# A minibinder against a BRCT domain-containing protein

An arginine projects from one helix of the target, a BRCT domain-containing protein, placing a long, charged side chain about a turn away from a glycine and a valine. This review follows variants of an 85-residue helical minibinder modelled against that protein. All structures and binding effects described here came from computation, and only experiments could confirm them.

Target sequence: MIVGVQGTSSFDDYKVFLRAMGVALSGMPENDEYFYIYSAGPAKVNAMVMEFVNVSEKGMKSRGKKIKMYKVAPSWIAENFSEINYFAFLSKPSESNSKLVSEAQLNNVEVGIFKY

Starting binder sequence: SRRERLKAFLSKIDSTFLILFWEQLKNAPLATLRDLRADEQRLGARTADDTDPGSDNSPATRKFARKFAKFLGSLIAYREREGAQ

The predicted pose of the binder on its target:
Amino acid sequence: MIVGVQGTSSFDDYKVFLRAMGVALSGMPENDEYFYIYSAGPAKVNAMVMEFVNVSEKGMKSRGKKIKMYKVAPSWIAENFSEINYFAFLSKPSESNSKLVSEAQLNNVEVGIFKY
Amino acid sequence: SRRERLKAFLSKIDSTFLILFWEQLKNAPLATLRDLRADEQRLGARTADDTDPGSDNSPATRKFARKFAKFLGSLIAYREREGAQ
Repeated sequence: MIVGVQGTSSFDDYKVFLRAMGVALSGMPENDEYFYIYSAGPAKVNAMVMEFVNVSEKGMKSRGKKIKMYKVAPSWIAENFSEINYFAFLSKPSESNSKLVSEAQLNNVEVGIFKY
Repeated sequence: SRRERLKAFLSKIDSTFLILFWEQLKNAPLATLRDLRADEQRLGARTADDTDPGSDNSPATRKFARKFAKFLGSLIAYREREGAQ
């Protein structure tokens, strides 16, 4: 399963981030052997993804599955929607959605919008 | 034994929640677990018509929230049985 993630610089709620990852993981087919996260930042969101991968690696390995993070530019997400199974956008409630949200929806990528 | 009761509890838990949350929440304060459960119950009980701007309200998010609330309830009950709280 390939997950794209993007947030805003003001997003800082790890609990909400974990909810996004839980929703994504709930969509993972049982036969799928990997859960790969392509994180388009910013740095605080990249750090949350890294922490999540580090904490979850033991549990995933015990199920014979692999979890990994890749840091990417937002343009990589826009150029690779056909590879992405789920896209999560994370922001404060008052913030506008990034252009990637509407672009992902137009490309029939399943999108979660998490505003906390 | 305590070990046998732990194994019985863990055998009943959806593996998604064991992967994501067990290590982070197994020793969290009960008050924290109860507050988190209440939040997830509220999110899981929302309908498609709810327009709370602060959270995603997709069917997938509501379903996850209901499952997470169930996990938290089971964890709280387990913690209460194992300790005098």

Mutations always refer to the binder. Each variant was built on the best design so far, called the baseline, and compared with it. The first baseline was the starting design, which could not be placed on the target with confidence.

## The binder's loop and second helix

S55A was predicted to leave binding about the same. It removed a hydroxyl from a binder loop, but neither version had a reliable placement on the target, so there were no contacts to compare. The mutation was not kept.

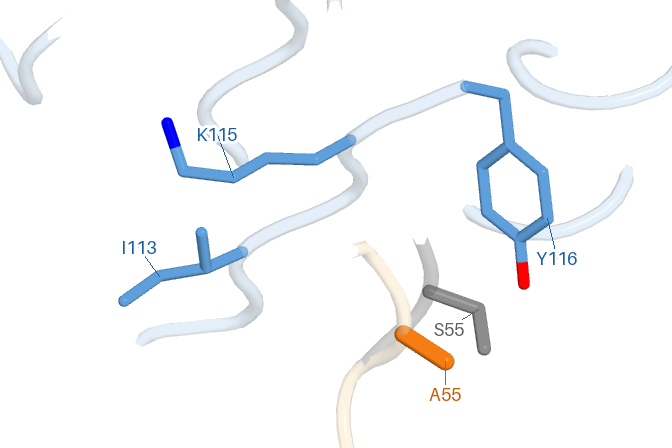
S55A is shown near target I113, K115 and Y116, with the old side chain in gray, the new one in orange and target residues in blue. Here and below, any dashes link polar atoms that lie close in one sampled model; the description keeps to bonds found in a majority of the models.

F21Y was computed to be neutral. Adding a hydroxyl to this aromatic ring in the binder's second helix left the complex as uncertain as before, and the starting design remained the baseline.

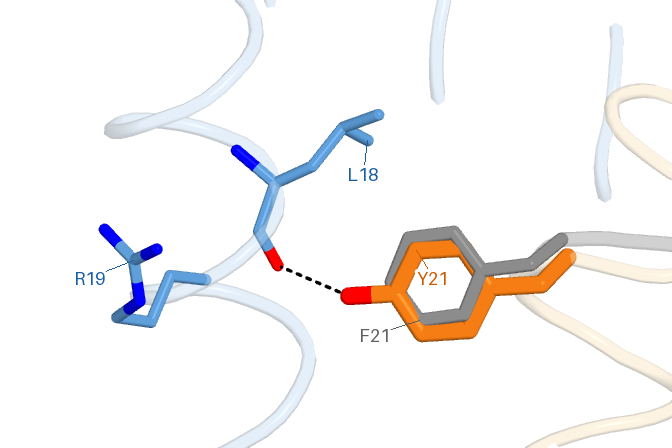
F21Y is shown with target L18 and R19.

P53R+S55T made little difference to predicted binding. In this variant's model, binder R53 found no lasting partner, while binder T55 only grazed target I113 and K115. Neither loop mutation was carried forward.

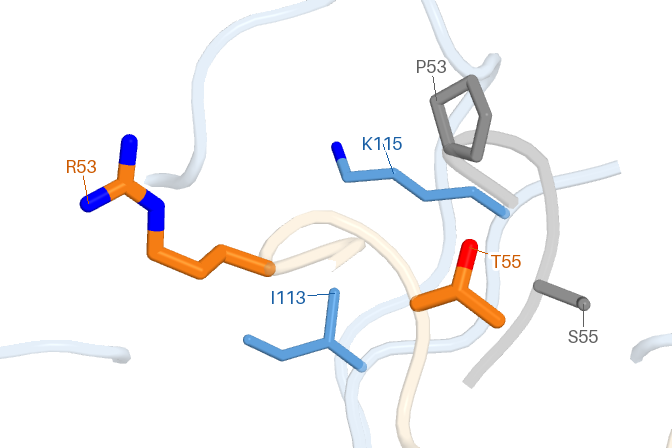
P53R+S55T is shown beside target I113 and K115.

F17E was predicted to boost binding greatly. The binder now took a defined position, with its E17, in the second helix, lying against target L25 and S26. Glutamate can rest its methylene groups on a leucine while keeping its charged tip in water, which may suit this partly polar spot better than a bulky ring. No salt bridge from the new residue accounted for the gain. This variant became the baseline.

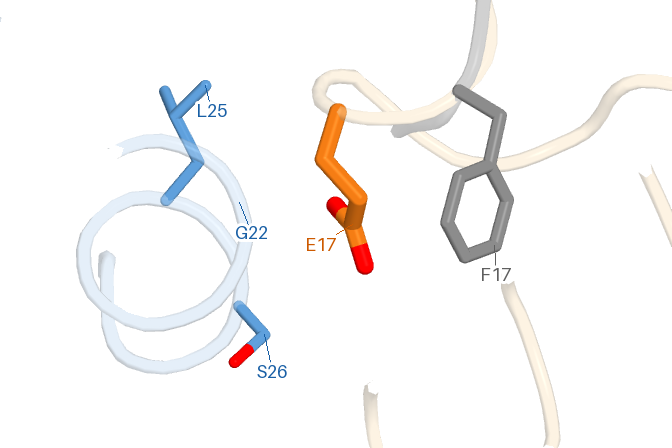
F17E is shown with target G22, L25 and S26, with the old binder superimposed on the new pose.

E17D+F21V was computed to be unfavorable. The shorter binder D17 still met target L25 but no longer reached S26, and binder V21 lost the packing that F21 had made on target L18 and G22. Elsewhere, binder T16 gained contact with target M60 and R63, binder Q24 hydrogen-bonded to the backbone of target F52, and binder I19 left target R63. Lost reach at either mutated position could explain the decline, and the pair was dropped.

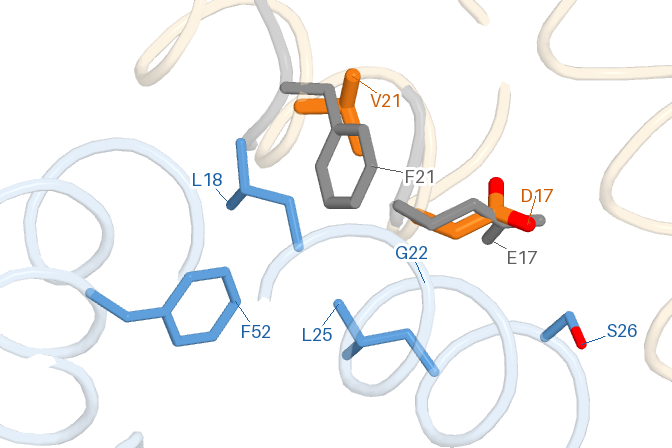
E17D+F21V is shown among target L18, G22, L25, S26 and F52.

With E23D, predicted binding hardly moved. Binder E23 had only brushed target V55, and aspartate was similarly marginal beside target V55 and G59. Side-chain length seemed to matter little at this edge of the interface, and the baseline stood.

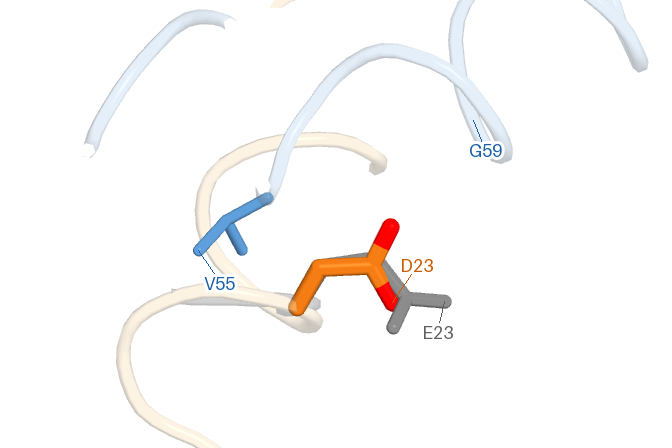
E23D is shown next to target V55 and G59.

## Around target R19 and V23

E40W was predicted to diminish binding sharply. E40, in the binder's third helix, had packed against target R19 and formed a salt bridge with it. With tryptophan there, the binder could no longer be placed reliably. Losing the complementary charge was a likely cause, perhaps compounded by the ring's bulk, and the glutamate stayed.

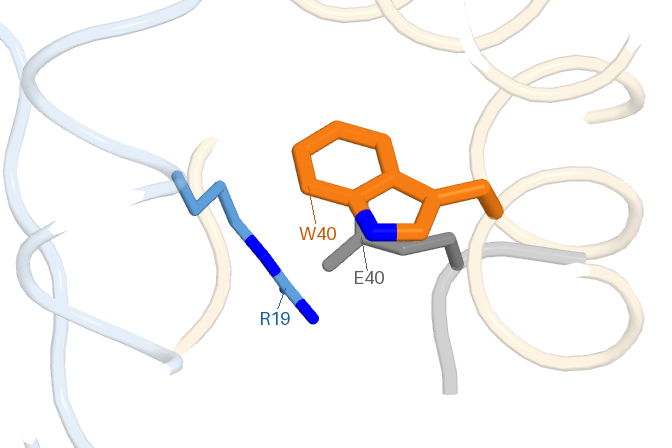
E40W is shown with target R19.

F64H came out roughly neutral in the predictions and was not adopted. F64, in the binder's fourth helix, had covered target R19, G22 and V23, whereas histidine kept only G22 and V23. Binder T16 gained a hydrogen bond to target E30 and packing on target M60 and R63, while binder E17, I19 and Q24 lost packing on target S26, R63 and Y14, respectively. A smaller flat ring appeared adequate over the glycine, although these shifts may have offset one another.

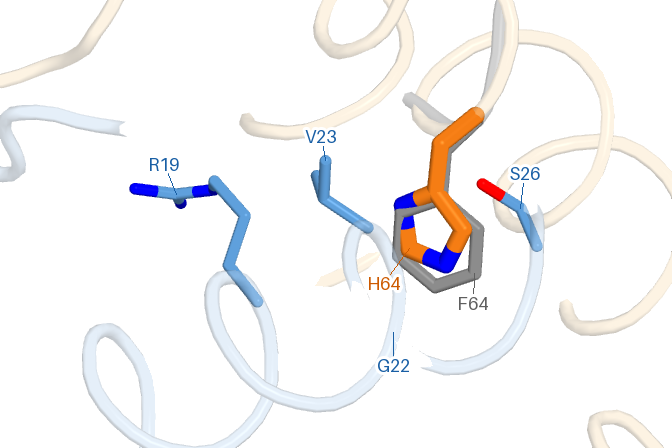
F64H is shown against target R19, G22, V23 and S26.

Q24W+T61W was computed to be strongly unfavorable. Binder Q24 had hydrogen-bonded to target Y14 and nestled against target Y14, L18 and V55, while binder T61 had rested on target V23. With both tryptophans present, no dependable arrangement emerged. Crowding was plausible at either site, but this variant could not separate the two, and it was discarded.

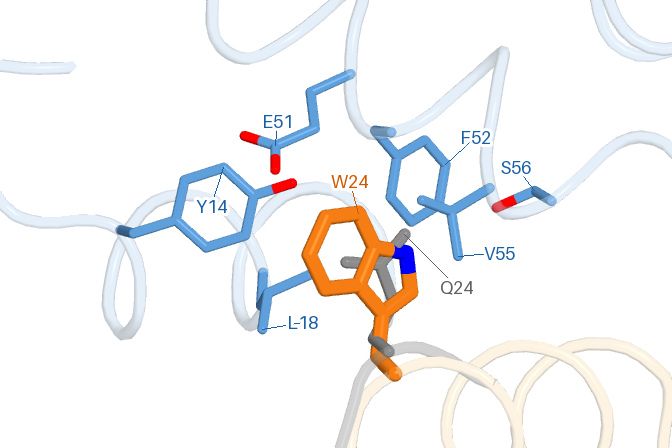
Q24W is shown with target Y14, L18, E51, F52, V55 and S56.

E40K was predicted to diminish binding. The salt bridge and packing with target R19 disappeared, the lysine made no persistent target contact, and the binder sat differently. Together with E40W, this charge reversal suggested that the arginine needs an acidic partner here. The baseline kept E40.

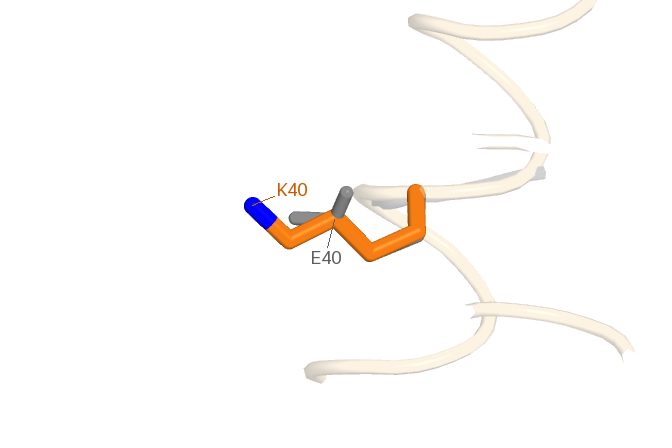
E40K is shown with the old binder superimposed on the new pose and no target residue near enough to draw.

A60H was computed to be unfavorable and was not retained. Binder A60, in the fourth helix, had scarcely reached target E110. Histidine packed against target V23 and hydrogen-bonded to its backbone, as well as to target S26 and E110. These added contacts did not explain the result, though burying a polar ring can cost more than its hydrogen bonds repay.

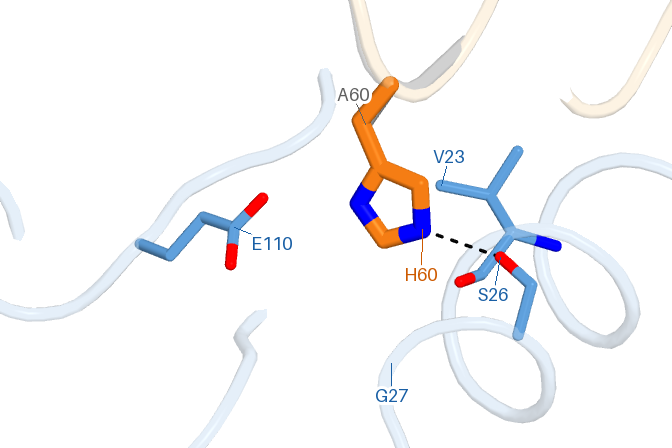
A60H is shown near target V23, S26, G27 and E110.

## The rim at target V55 and G59

E23L had no appreciable effect on predicted binding. Leucine skimmed target V55 and G59, much as glutamate had skimmed V55, so the added hydrophobic surface probably found little to bury against. The baseline was unchanged.

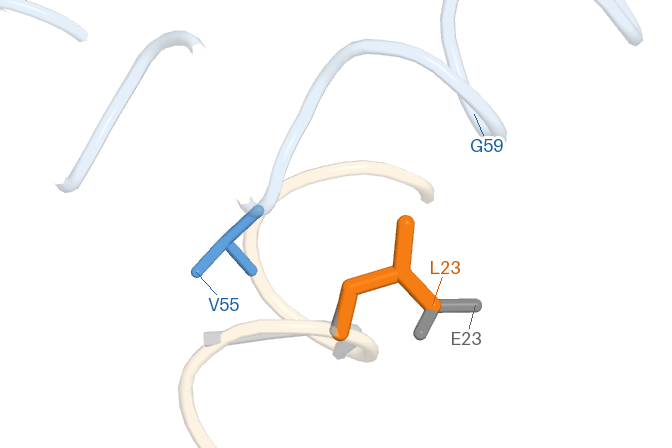
E23L is shown beside target V55 and G59.

E23I was predicted to diminish binding and was set aside. Isoleucine made the same glancing approach to target V55 and G59 as leucine and aspartate, so the contacts offered no explanation. Its branching close to the backbone, which the other residues tried here lack, may have fitted this part of the helix poorly.

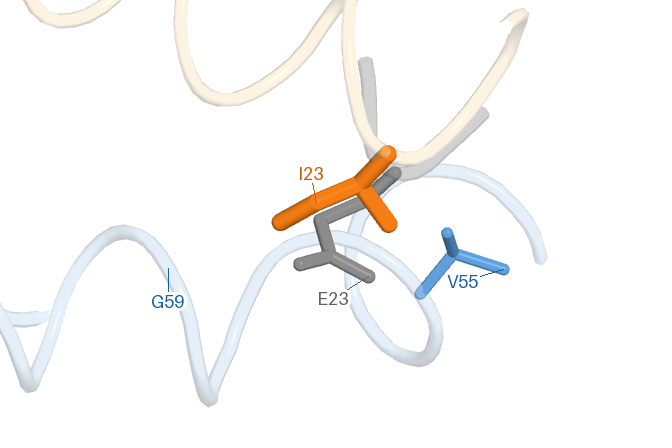
E23I is shown with target V55 and G59.

## The helix face from target L18 to V23

T61W alone was computed to be highly unfavorable. Where threonine had met target V23, tryptophan spread across target R19, V23 and F114. Binder Q24 also gained a hydrogen bond to target S56 and lost packing on target Y14. The large ring may have disturbed how the binder was seated, and it was not kept. Because T61W was so costly by itself, the earlier double mutation said little about Q24W.

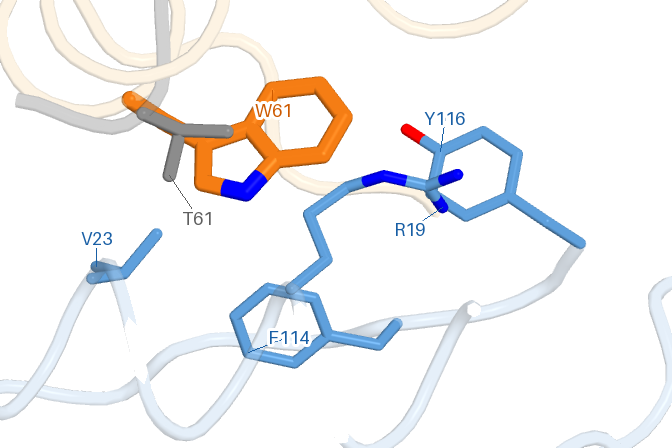
T61W is shown among target R19, V23, F114 and Y116.

F21M was predicted to boost binding by a wide margin. Methionine kept the contact with target L18 and gave up the one with G22. Along the same binder helix, I19 gained packing on target G59 and L20 on target F52, while Q24 exchanged packing on target Y14 for a hydrogen bond to the backbone of target F52. A flexible side chain, long enough to reach target L18 where valine had not, may have let the helix settle more snugly. The baseline now carried F17E+F21M.

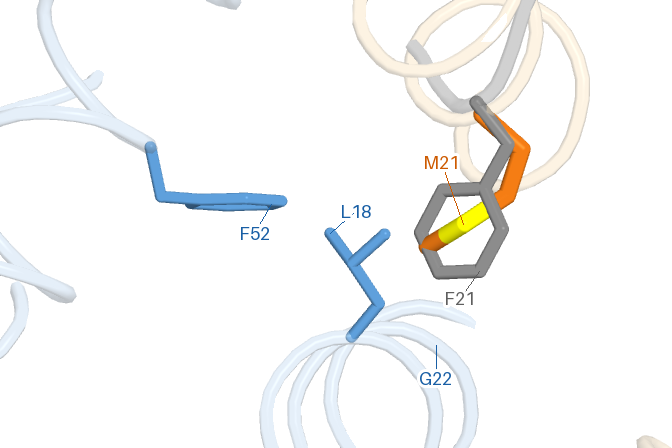
F21M is shown with target L18, G22 and F52.

For E17D+F64V, the computed effect was strongly unfavorable. Binder D17 again lost target S26, and binder V64 held target V23 but not R19 or G22. Although binder F68 picked up target G22, binder L20 lost target F52, and binder M21 and L25 both lost target L18. Shortening the two side chains seemed to loosen the wider interface, but neither mutation was tested alone. Both were dropped.

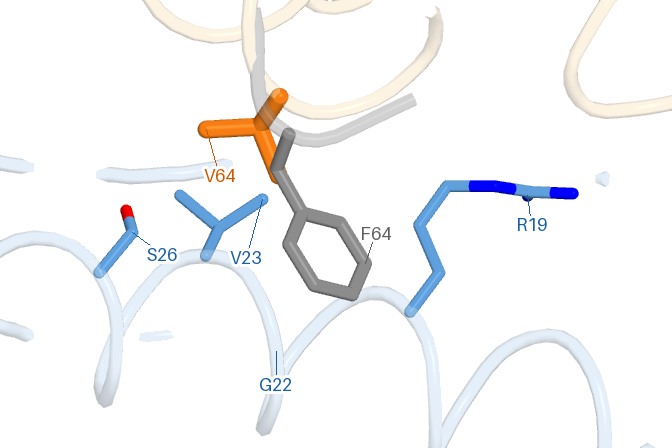
F64V is shown against target R19, G22, V23 and S26.

## The patch around target F52 and M60

L20F+D56N left predicted binding essentially level. Binder L20 had contacted target L25, F52, S56, G59 and M60, and phenylalanine traded G59 for I67. In the loop, binder D56 had made a backbone-to-backbone hydrogen bond with target I113 and leaned on target F114. Asparagine instead bonded to the backbone of target K115 and lay against target Y116. Other contacts shifted too, including the loss of binder T16's hydrogen bond to target R63. The mutations could have been individually neutral or opposed, and neither was kept.

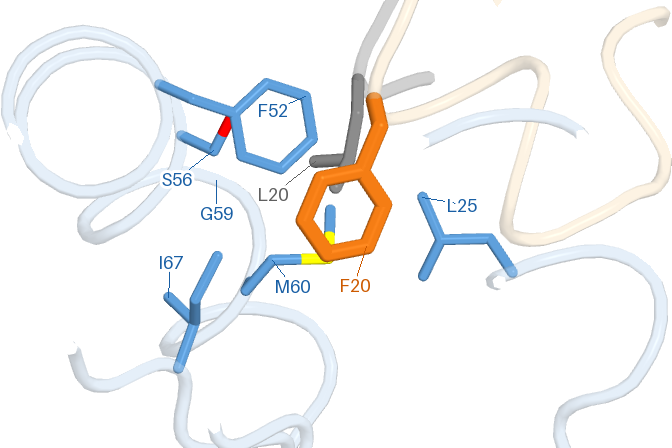
L20F is shown with target L25, F52, S56, G59, M60 and I67.

L20V+L43V was predicted to boost binding. Binder V20 retained target L25, F52, S56 and M60 while releasing G59, and binder V43 lay against target R19 as leucine had. Binder E23 gained packing on target K58, although binder K26 also brought a like charge near that lysine. Smaller side chains may have allowed a closer fit, but the gain could not be assigned to either mutation. Both were carried forward.

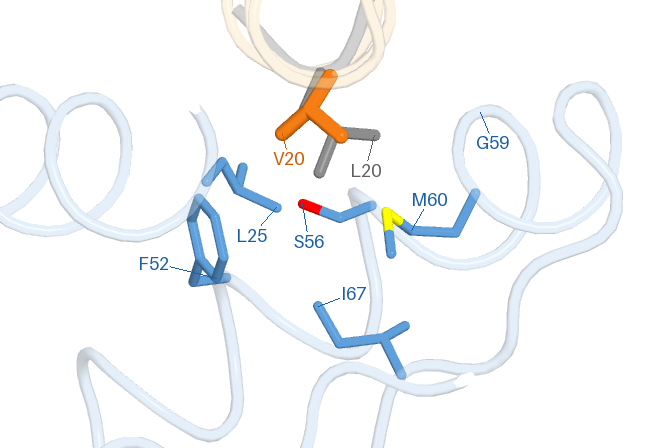
L20V is shown among target L25, F52, S56, G59, M60 and I67.

## The interface as a whole

The best design carried F17E+L20V+F21M+L43V. It was predicted to bind far better than the start, and its interface was modelled with confidence.

Final binder sequence: SRRERLKAFLSKIDSTELIVMWEQLKNAPLATLRDLRADEQRVGARTADDTDPGSDNSPATRKFARKFAKFLGSLIAYREREGAQ

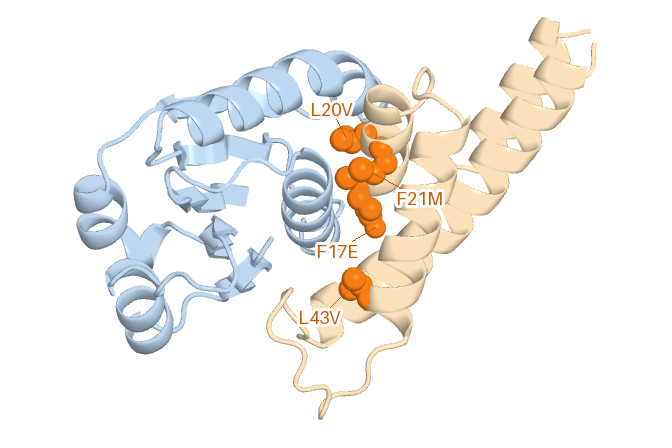
The final complex is shown with the target in pale blue, the binder in pale orange and side chains that differ from the start as orange spheres.

Around target R19, the predictions favored an acidic partner supported by packing. Binder E40 supplied the salt bridge, binder V43 and F64 lay against the arginine, and binder S55 hydrogen-bonded to it. A flat ring at binder position 64 appeared to suit target G22 and V23. Nearby, binder G54 and D56 paired backbone to backbone with target K115 and I113, respectively.

Along the binder's second helix, the predictions favored glutamate at 17 against target L25 and S26, flexible methionine at 21 against target L18, and a hydrophobic residue at 20, valine in the best design, facing target F52 and M60. Binder T16 and Q24 flanked these with hydrogen bonds, the former to target R63 and the latter to target Y14, S56 and the F52 backbone.

The predictions argued against removing the acid at binder position 40, and against phenylalanine at 17, isoleucine at 23, histidine at 60 or tryptophan at 61. They also disfavored shortening binder E17 together with position 21 or 64. Overall, they favored moderately sized side chains that fitted the surface over larger ones that simply touched more of it.